Designing a minibinder against a P2X purinoreceptor 7 intracellular domain-containing protein

The target, from Pipidae, had this sequence: MSGYNDFMFYESDYEDGESDYEGTCDWCKCDHCSYIGEYNLCCQDIPKIFRKTQEYGVPCITLHPGFEPVVLNDFVLETAYCGYHPYKNWENYYPQYRYTAYRQLVRWCWGYLGKNNRVQLPSCAISKIRRTFN

The starting binder had this sequence: VSEKEERIRRLRNDIISFIRQFLRDIGNDDDDDDDDDIDDFEDSEDDDQFFQLIYQFAKLLKQ

Modelled complex:
Amino acid sequence: MSGYNDFMFYESDYEDGESDYEGTCDWCKCDHCSYIGEYNLCCQDIPKIFRKTQEYGVPCITLHPGFEPVVLNDFVLETAYCGYHPYKNWENYYPQYRYTAYRQLVRWCWGYLGKNNRVQLPSCAISKIRRTFN
Amino acid sequence: VSEKEERIRRLRNDIISFIRQFLRDIGNDDDDDDDDDIDDFEDSEDDDQFFQLIYQFAKLLKQ
């Protein structure tokens, strides 16, 4: 099968999604979800993320005070990219920002997942990342 | 300016070092056969230090 990266999320699923159309969704509990193709998931339905939002009393992971510095700060993402990819050039272009942001979100919420483990990211976080780095 | 720029440089290097050590720790040996899943839930002080460096770095960059 295709999942031999040890902190995998499927980047193609998130980059190839349909349009992130207006935010109200009947499956949304956090008020920040969007439709992102076929993998639409609310952050409150993800146990690891829900636990993290409850610790700070926020309804959505994108409102957690750690989300912006870990996931959305362009200088933090550039720095993280340099750590993750010491042999690649940072080209200051939005796919590298988005790719790094997804990876930072996974480590922040799950830590190390082990080989062949993979997680689905909540639509609110993916949408915020895409709108920040479009 | 020189002092602030030096702090930014040090924090950046510390963050890079944490990431590279993390990759060395998980990428050198493939040990996912372990039944002990505590590694996935480690509340190690290393991760606390890593995210504290990120928070300080992001805060300093916005000053």

All structures and binding effects described here were predicted by computer, not measured in a laboratory.

Once F22→A and D30→E were introduced, the binder was predicted to bind far more weakly than the starting design, which remained the reference. F22 had rested against the target's R107 and Y112, and D30 had grazed its K115. Neither replacement kept a steady contact, and the binder settled differently, bringing its D43 against target Y112. Neither mutation could be blamed alone.

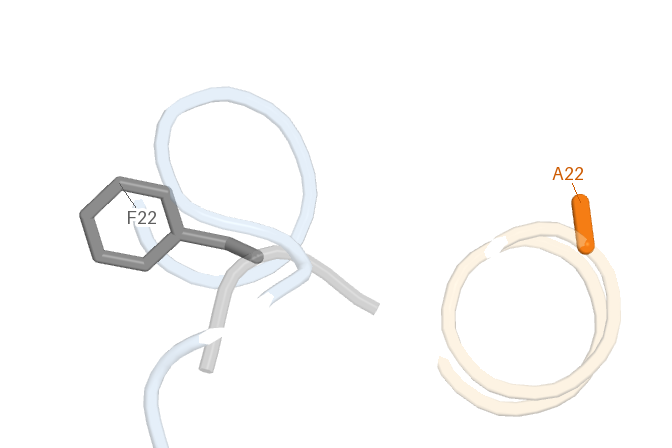
F22→A, with the old binder laid onto the new pose, the old side chain gray and the new one orange; target residues, blue in the close-ups, are too distant to be drawn here. Here and below, any dashes link polar atoms that lie close in one sampled model; the text goes by what most predictions agree on, which may be fewer bonds.

With I19→V, F22→Y, I26→V and F51→E, the complex was expected to form much less readily, and the mutant could not be placed reliably. In the reference, binder I19 lay against target A80, G83 and Y84, F22 and I26 met target Y112, and F51 covered target V70, R107 and W108. A charged glutamate in that last, largely greasy site was one plausible cause.

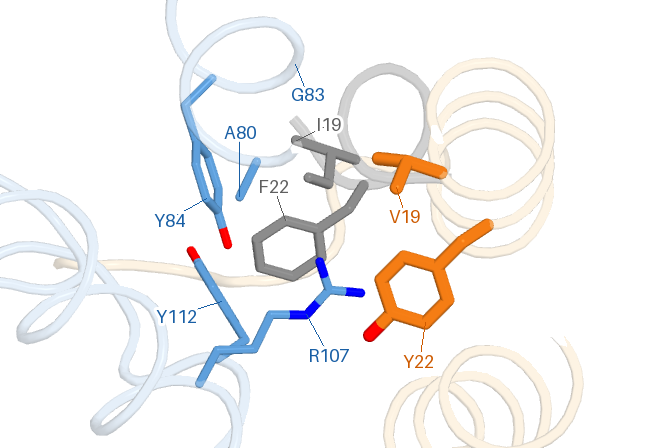
I19→V and F22→Y, laid onto the reference pose beside target A80, G83, Y84, R107 and Y112.

The affinity of the mutant with F18→N, D36→T, F50→Y and Q56→E was estimated to be higher than the reference's. F18 had made no lasting contact, whereas N18 hydrogen-bonded to target R107. Y50 still leaned on R107, as F50 had, and added contact and a hydrogen bond with target Q104. Binder R20 also gained a bond to the backbone of target G83, while positions 36 and 56 stayed uninvolved. The new polar pairings probably helped, though none was tested alone. All four mutations were carried into the new reference.

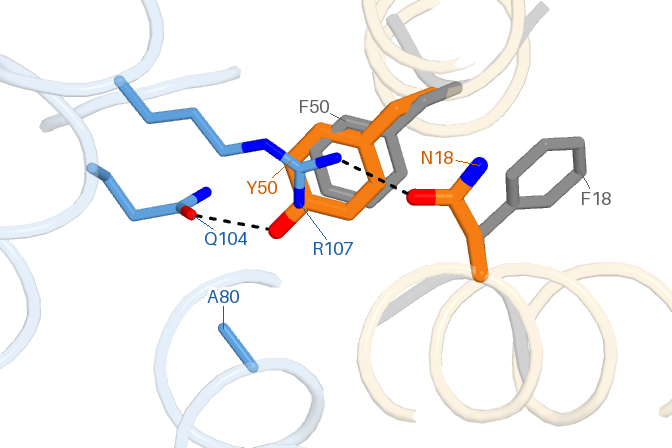
F50→Y and F18→N, with target A80, Q104 and R107.

Once F22→S, I26→V, D32→A and D40→T were made, the modelled binder was neither tighter nor weaker, so the reference stood. In a shifted pose, S22 traded the ring's contacts for a hydrogen bond to target R107. V26 only brushed target Y112 and G114, where isoleucine had sat against target F7 and Y112. A32 and T40 held nothing. Position 22 could evidently do without an aromatic ring here.

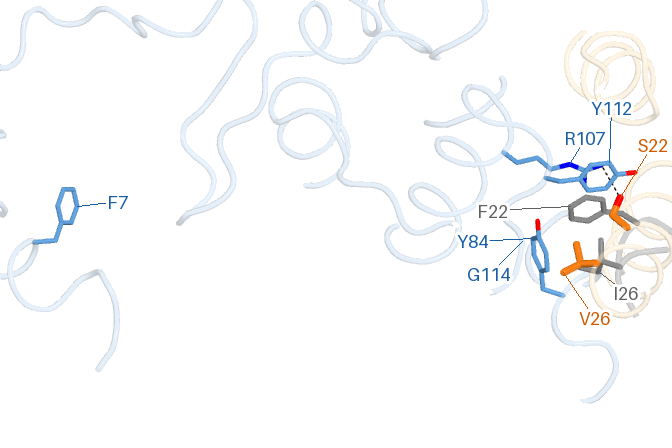
F22→S and I26→V, with target F7, Y84, R107, Y112 and G114.

If the binder took on R20→Q, D33→G, E45→A and Y50→H, its complex was predicted to form as readily as before, and the reference was kept. Q20 touched target G83 but lost arginine's hydrogen bonds to the backbone of target C82 and G83. H50 preserved the bond to target Q104 and the contact with target R107, suggesting that another polar ring could stand in for tyrosine. Positions 33 and 45 remained out of contact.

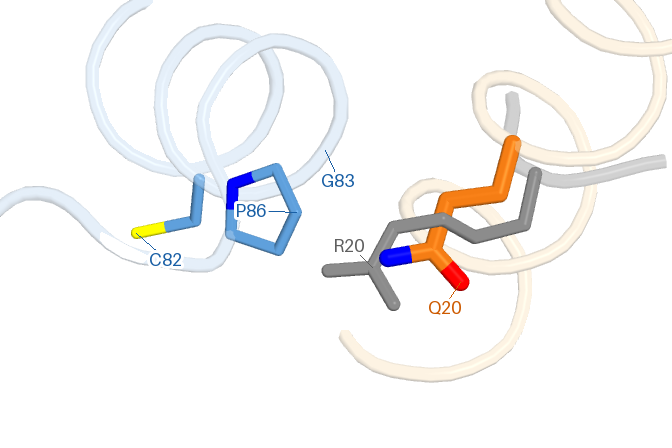
R20→Q, with target C82, G83 and P86.

The estimated affinity of the I19→L, Y50→N mutant was far below the reference's. L19 met the same target residues as isoleucine, but N50 lost target Q104 and hardly reached R107. The binder moved, and its N18 and R20 lost their hydrogen bonds to target R107 and G83, respectively. Asparagine may have been too short, or leucine's different branching may have unsettled the first helix.

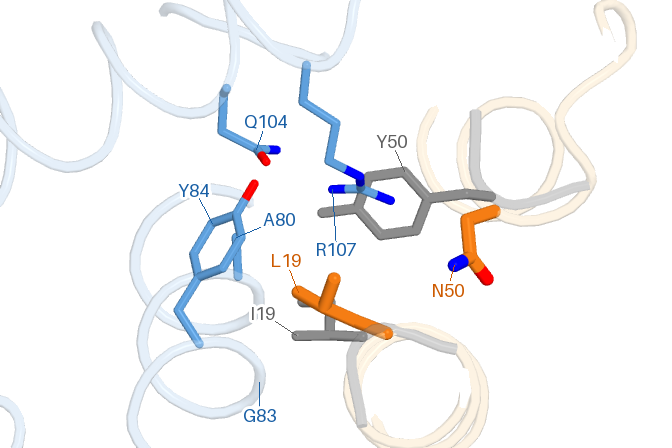
I19→L and Y50→N, with target A80, G83, Y84, Q104 and R107.

Once E42→W and A58→R were introduced, predicted binding became much weaker, with no trustworthy placement on the target. Binder E42 had only skimmed target K48, while A58, on the second helix, had sat against target P69. A long, charged arginine may not have fitted where a methyl group did, though the tryptophan could also have contributed.

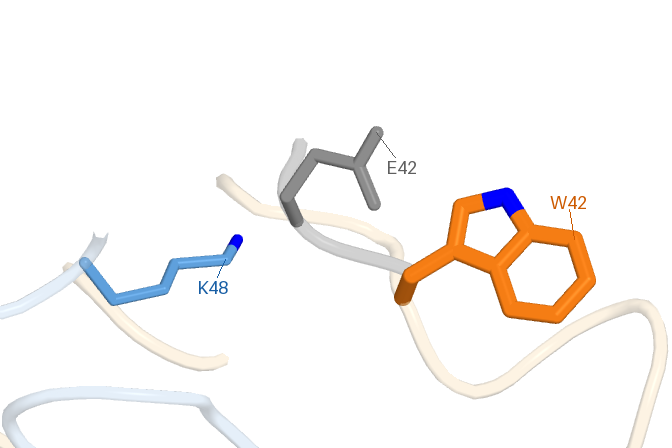
E42→W, laid onto the reference pose near target K48.

With I26→L, D31→E, F51→W and I54→W, the complex was expected to form less readily. L26 kept target Y112 but lost F7, E31 lost a faint touch on target K115, and W51 retained phenylalanine's partners. W54 left target P69 and V70, kept V76 and reached A80 and Q104. The binder shifted, pulling its R12 and I15 off target T79 and breaking the salt bridge between its D47 and target R107. The larger rings may have pushed it out of position.

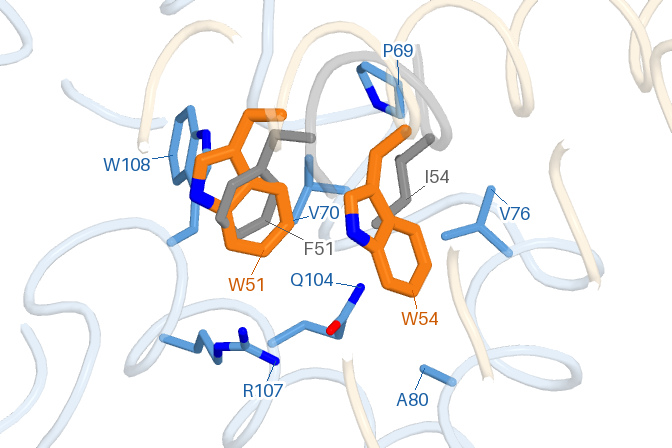
F51→W and I54→W, with target P69, V70, V76, A80, Q104, R107 and W108.

The affinity of the mutant with R20→N, D32→A, D33→G and D40→T was estimated to be close to that of the reference, which stayed. N20 gave up arginine's backbone hydrogen bonds and only grazed target G83. The binder's loop positions 32 and 33 still touched nothing, and T40 dropped a marginal contact with target Y112 and G114. Again, R20's bonds looked dispensable.

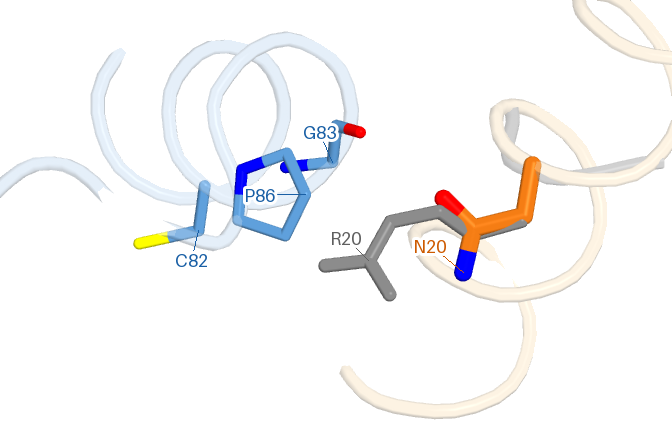
R20→N, with target C82, G83 and P86.

Once I15→V, D33→N, I38→V and F57→Q were made, the binder was predicted to be far weaker, and its position became uncertain. In the reference, binder I15 met target T79 and F57 met target V76, while I38 was peripheral and D33 made no contact. Trimming the first contact and making the second polar might each have cost hydrophobic burial.

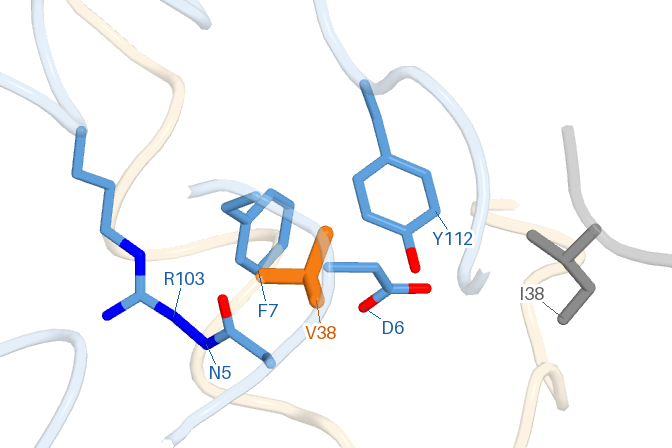
I38→V, laid onto the reference pose among target N5, D6, F7, R103 and Y112.

If the binder underwent D40→P and F57→I, its complex was expected to form far less readily, and no dependable pose emerged. D40 had only brushed target Y112 and G114, but proline could have disrupted the second helix. Isoleucine kept position 57 hydrophobic, yet might not have covered target V76 as the ring had.

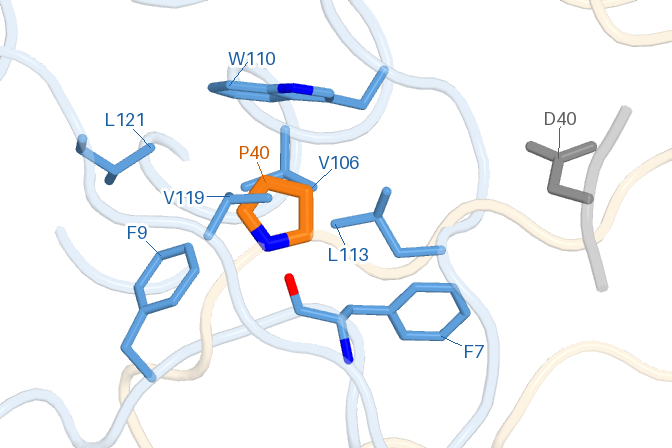
D40→P, laid onto the reference pose near target F7, F9, V106, W110 and L113.

For the mutant with R12→F, I19→Q, I26→S and A58→V, estimated affinity was much lower than the reference's. F12 added target E78 to its contact with T79, Q19 added a hydrogen bond to the backbone of target A80, and V58 added target N73. Meanwhile, S26 lost target F7, binder I16 and R20 loosened their hold on target G83, and Y50 no longer pressed against target Q104. Burying a polar amide at position 19 may have cost more than its bond repaid.

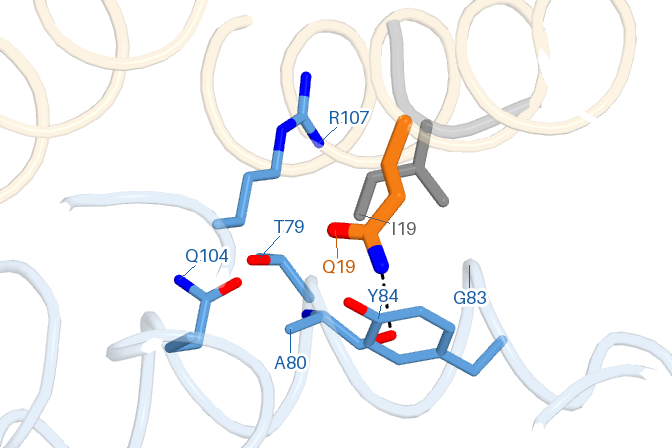
I19→Q, with target T79, A80, G83, Y84, Q104 and R107.

Once D31→N and F57→Q were introduced, modelled binding weakened sharply and the mutant could not be positioned with confidence. Binder D31 had made only glancing contact with target K115. Losing the F57 ring over target V76 seemed the likelier cause, since the other mutants lacking it had fared similarly.

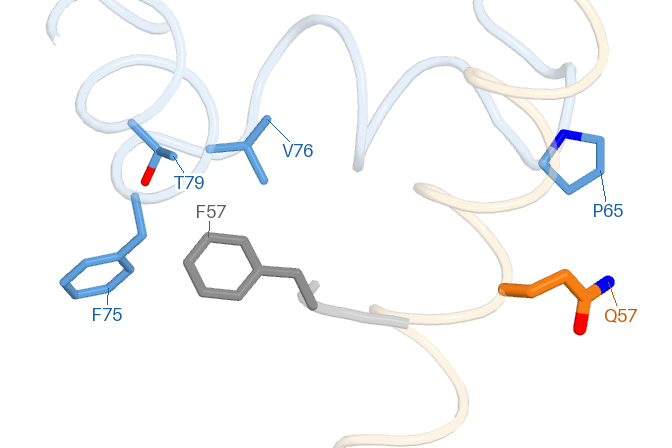
F57→Q, laid onto the reference pose beside target P65, F75, V76 and T79.

With D32→A, D40→T, I54→V and Y55→F, the complex was predicted to form about as readily, leaving the reference in place. V54 lost target P69 but held V70 and V76. F55 still lay against target G66, P69 and V70, without tyrosine's hydrogen bond to W108. A32 stayed free, and T40 met target G111 and Y112, bonding to the latter's backbone. The ring at position 55 appeared to matter more than its hydroxyl, unless T40 compensated.

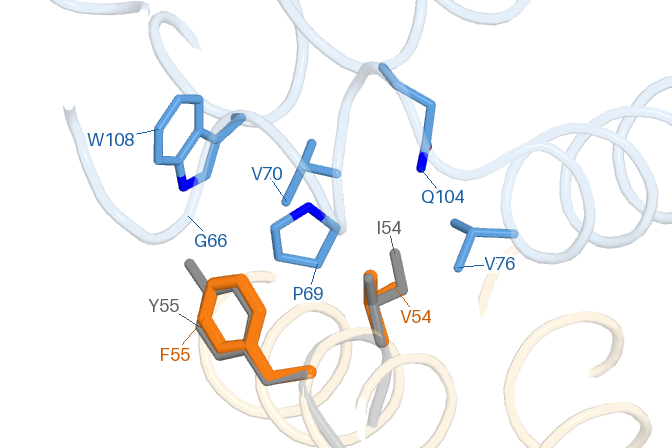
Y55→F and I54→V, with target G66, P69, V70, V76, Q104 and W108.

The affinity of the mutant with R20→A, F22→M, D33→Y and L61→K was estimated to be near the reference's, and it was not adopted. A20 lost arginine's contacts, and Y33 found none. M22 kept target R107 and Y112 and added Y84. K61 met target F75 as leucine had, presumably through its hydrocarbon stem. In the shifted pose, binder I16 and F57 picked up target C82 and T79, respectively, perhaps offsetting the loss.

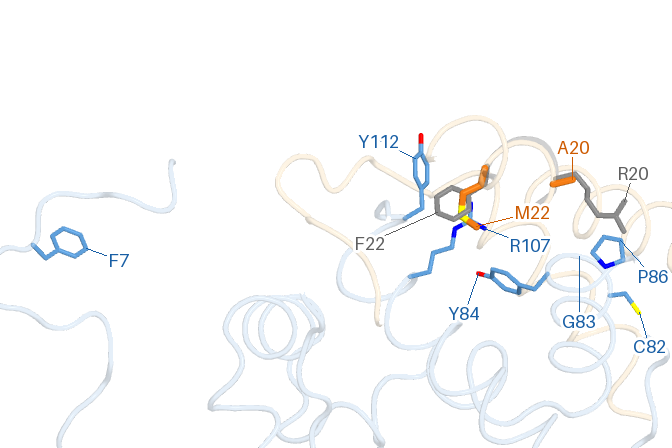
F22→M and R20→A, with target F7, C82, G83, Y84, P86, R107 and Y112.

Once R20→N, D46→N, I54→T and Y55→I were made, the binder was computed to be much weaker. The pose changed, and neither asparagine held the target. T54 left target P69, V70 and V76 for A80, and I55 retained only target V70. Because R20→N had been tolerated earlier, the lost hydrophobic cover from positions 54 and 55 was the likelier explanation.

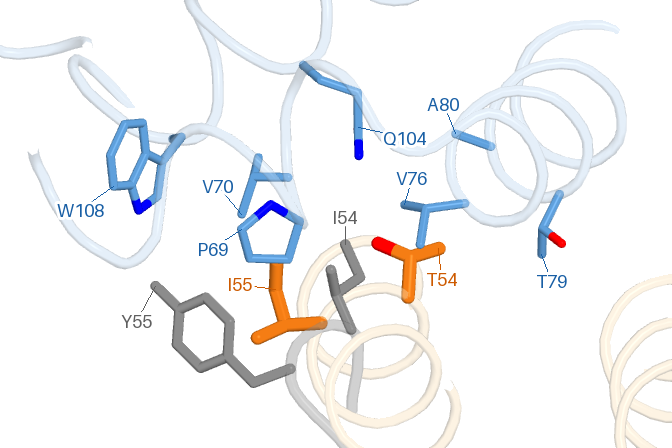
I54→T and Y55→I, with target P69, V70, V76, T79, A80, Q104 and W108.

If the binder took on R12→Q, I26→V, I38→N and F51→Y, its complex was expected to form less readily. Q12 kept target T79, V26 lost target F7, and N38 lost its faint contacts. Y51 hydrogen-bonded to the backbone of target R107 and W108, but the binder shifted, and its Y55 lost target V70 and the bond to W108. Accommodating the new hydroxyl may have displaced the neighboring ring.

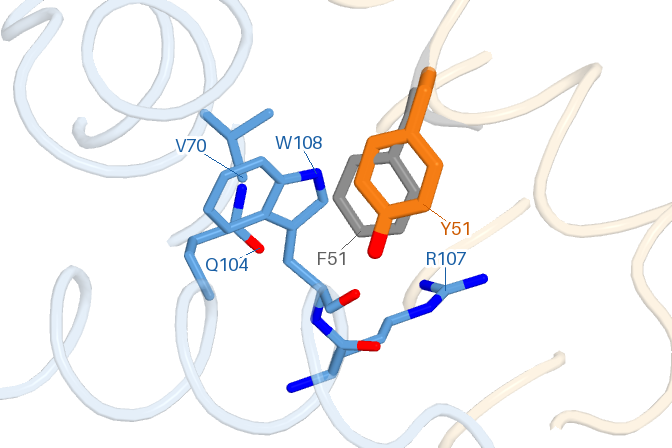
F51→Y, with target V70, Q104, R107 and W108.

The estimated affinity of the mutant with D31→A, D34→L, D39→V and D40→S was far lower than the reference's, and no reliable pose was found. These binder aspartates had at most skimmed the target's loop from Y112 to K115, so their contacts did not explain the result. Removing so much charge may have altered the binder's own structure.

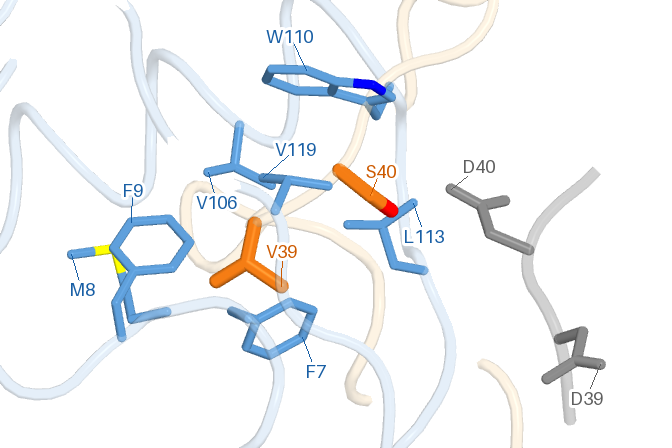
D39→V and D40→S, laid onto the reference pose near target F7, M8, F9, V106, W110 and L113.

Once F22→A and D46→N were introduced, the binder was predicted to bind more tightly, and this mutant became the reference. A22 gave up target R107 and Y112 for L113, which binder L23 now also met. Binder I16 gained target C82, and N46 lightly touched target R107, where aspartate had made no steady contact. The smaller side chain may have made room for L113. However, each mutation had appeared earlier in a mutant predicted to be far weaker, so the benefit seemed to depend on the surrounding sequence.

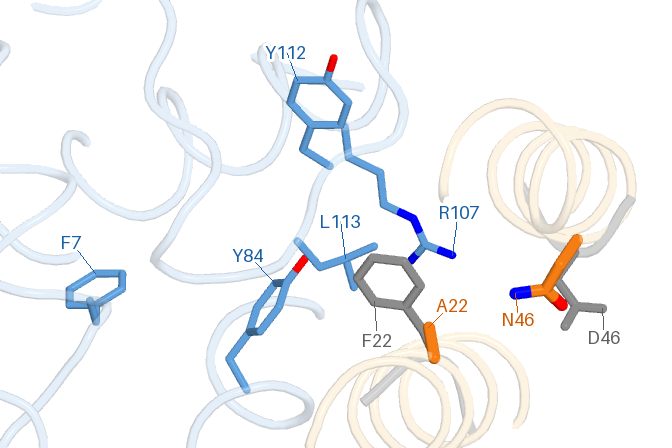
F22→A and D46→N, with target F7, Y84, R107, Y112 and L113.

That mutant was the best overall, with a confidently modelled interface and tighter predicted binding than the start. It carried F18→N, F22→A, D36→T, D46→N, F50→Y and Q56→E.

Its sequence was: VSEKEERIRRLRNDIISNIRQALRDIGNDDDDDDDTDIDDFEDSENDDQYFQLIYEFAKLLKQ

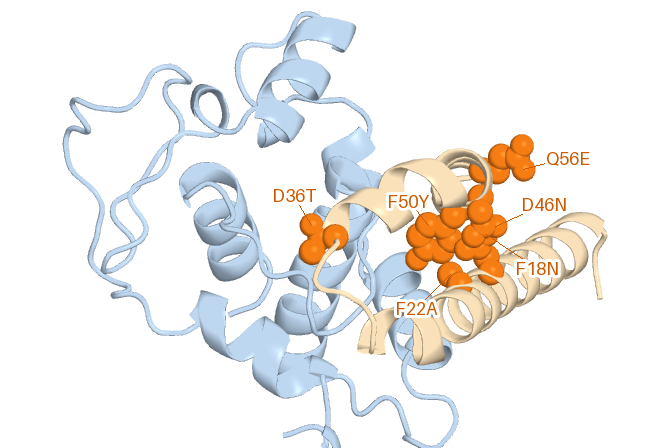
The final complex, with the target pale blue, the binder pale orange and side chains that differ from the start as orange spheres.

The predictions favored a hydrophobic core on two binder helices, although mutations always came in groups, so preferences at single positions were inferences. On the first helix, I15, I16, I19 and L23 covered the target from T79 to Y84, with isoleucine preferred at 19. On the second, they favored phenylalanine at 51 against target V70, R107 and W108, isoleucine or valine at 54, an aromatic ring at 55, phenylalanine at 57 over target V76, and alanine at 58 against target P69.

Around target Q104 and R107, the predictions favored polar partners: binder N18, the D47 salt bridge, and tyrosine or histidine at 50. Binder positions 20, 22, 32 and 33 accepted varied side chains, and alanine at 22 suited the best design. Changes to avoid were polar or charged residues in the core, extra bulk at 51, 54 or 58, proline in the second helix, and wholesale removal of the aspartates from 31 to 40. New hydrogen bonds were of little predicted value when they came at the expense of the existing fit.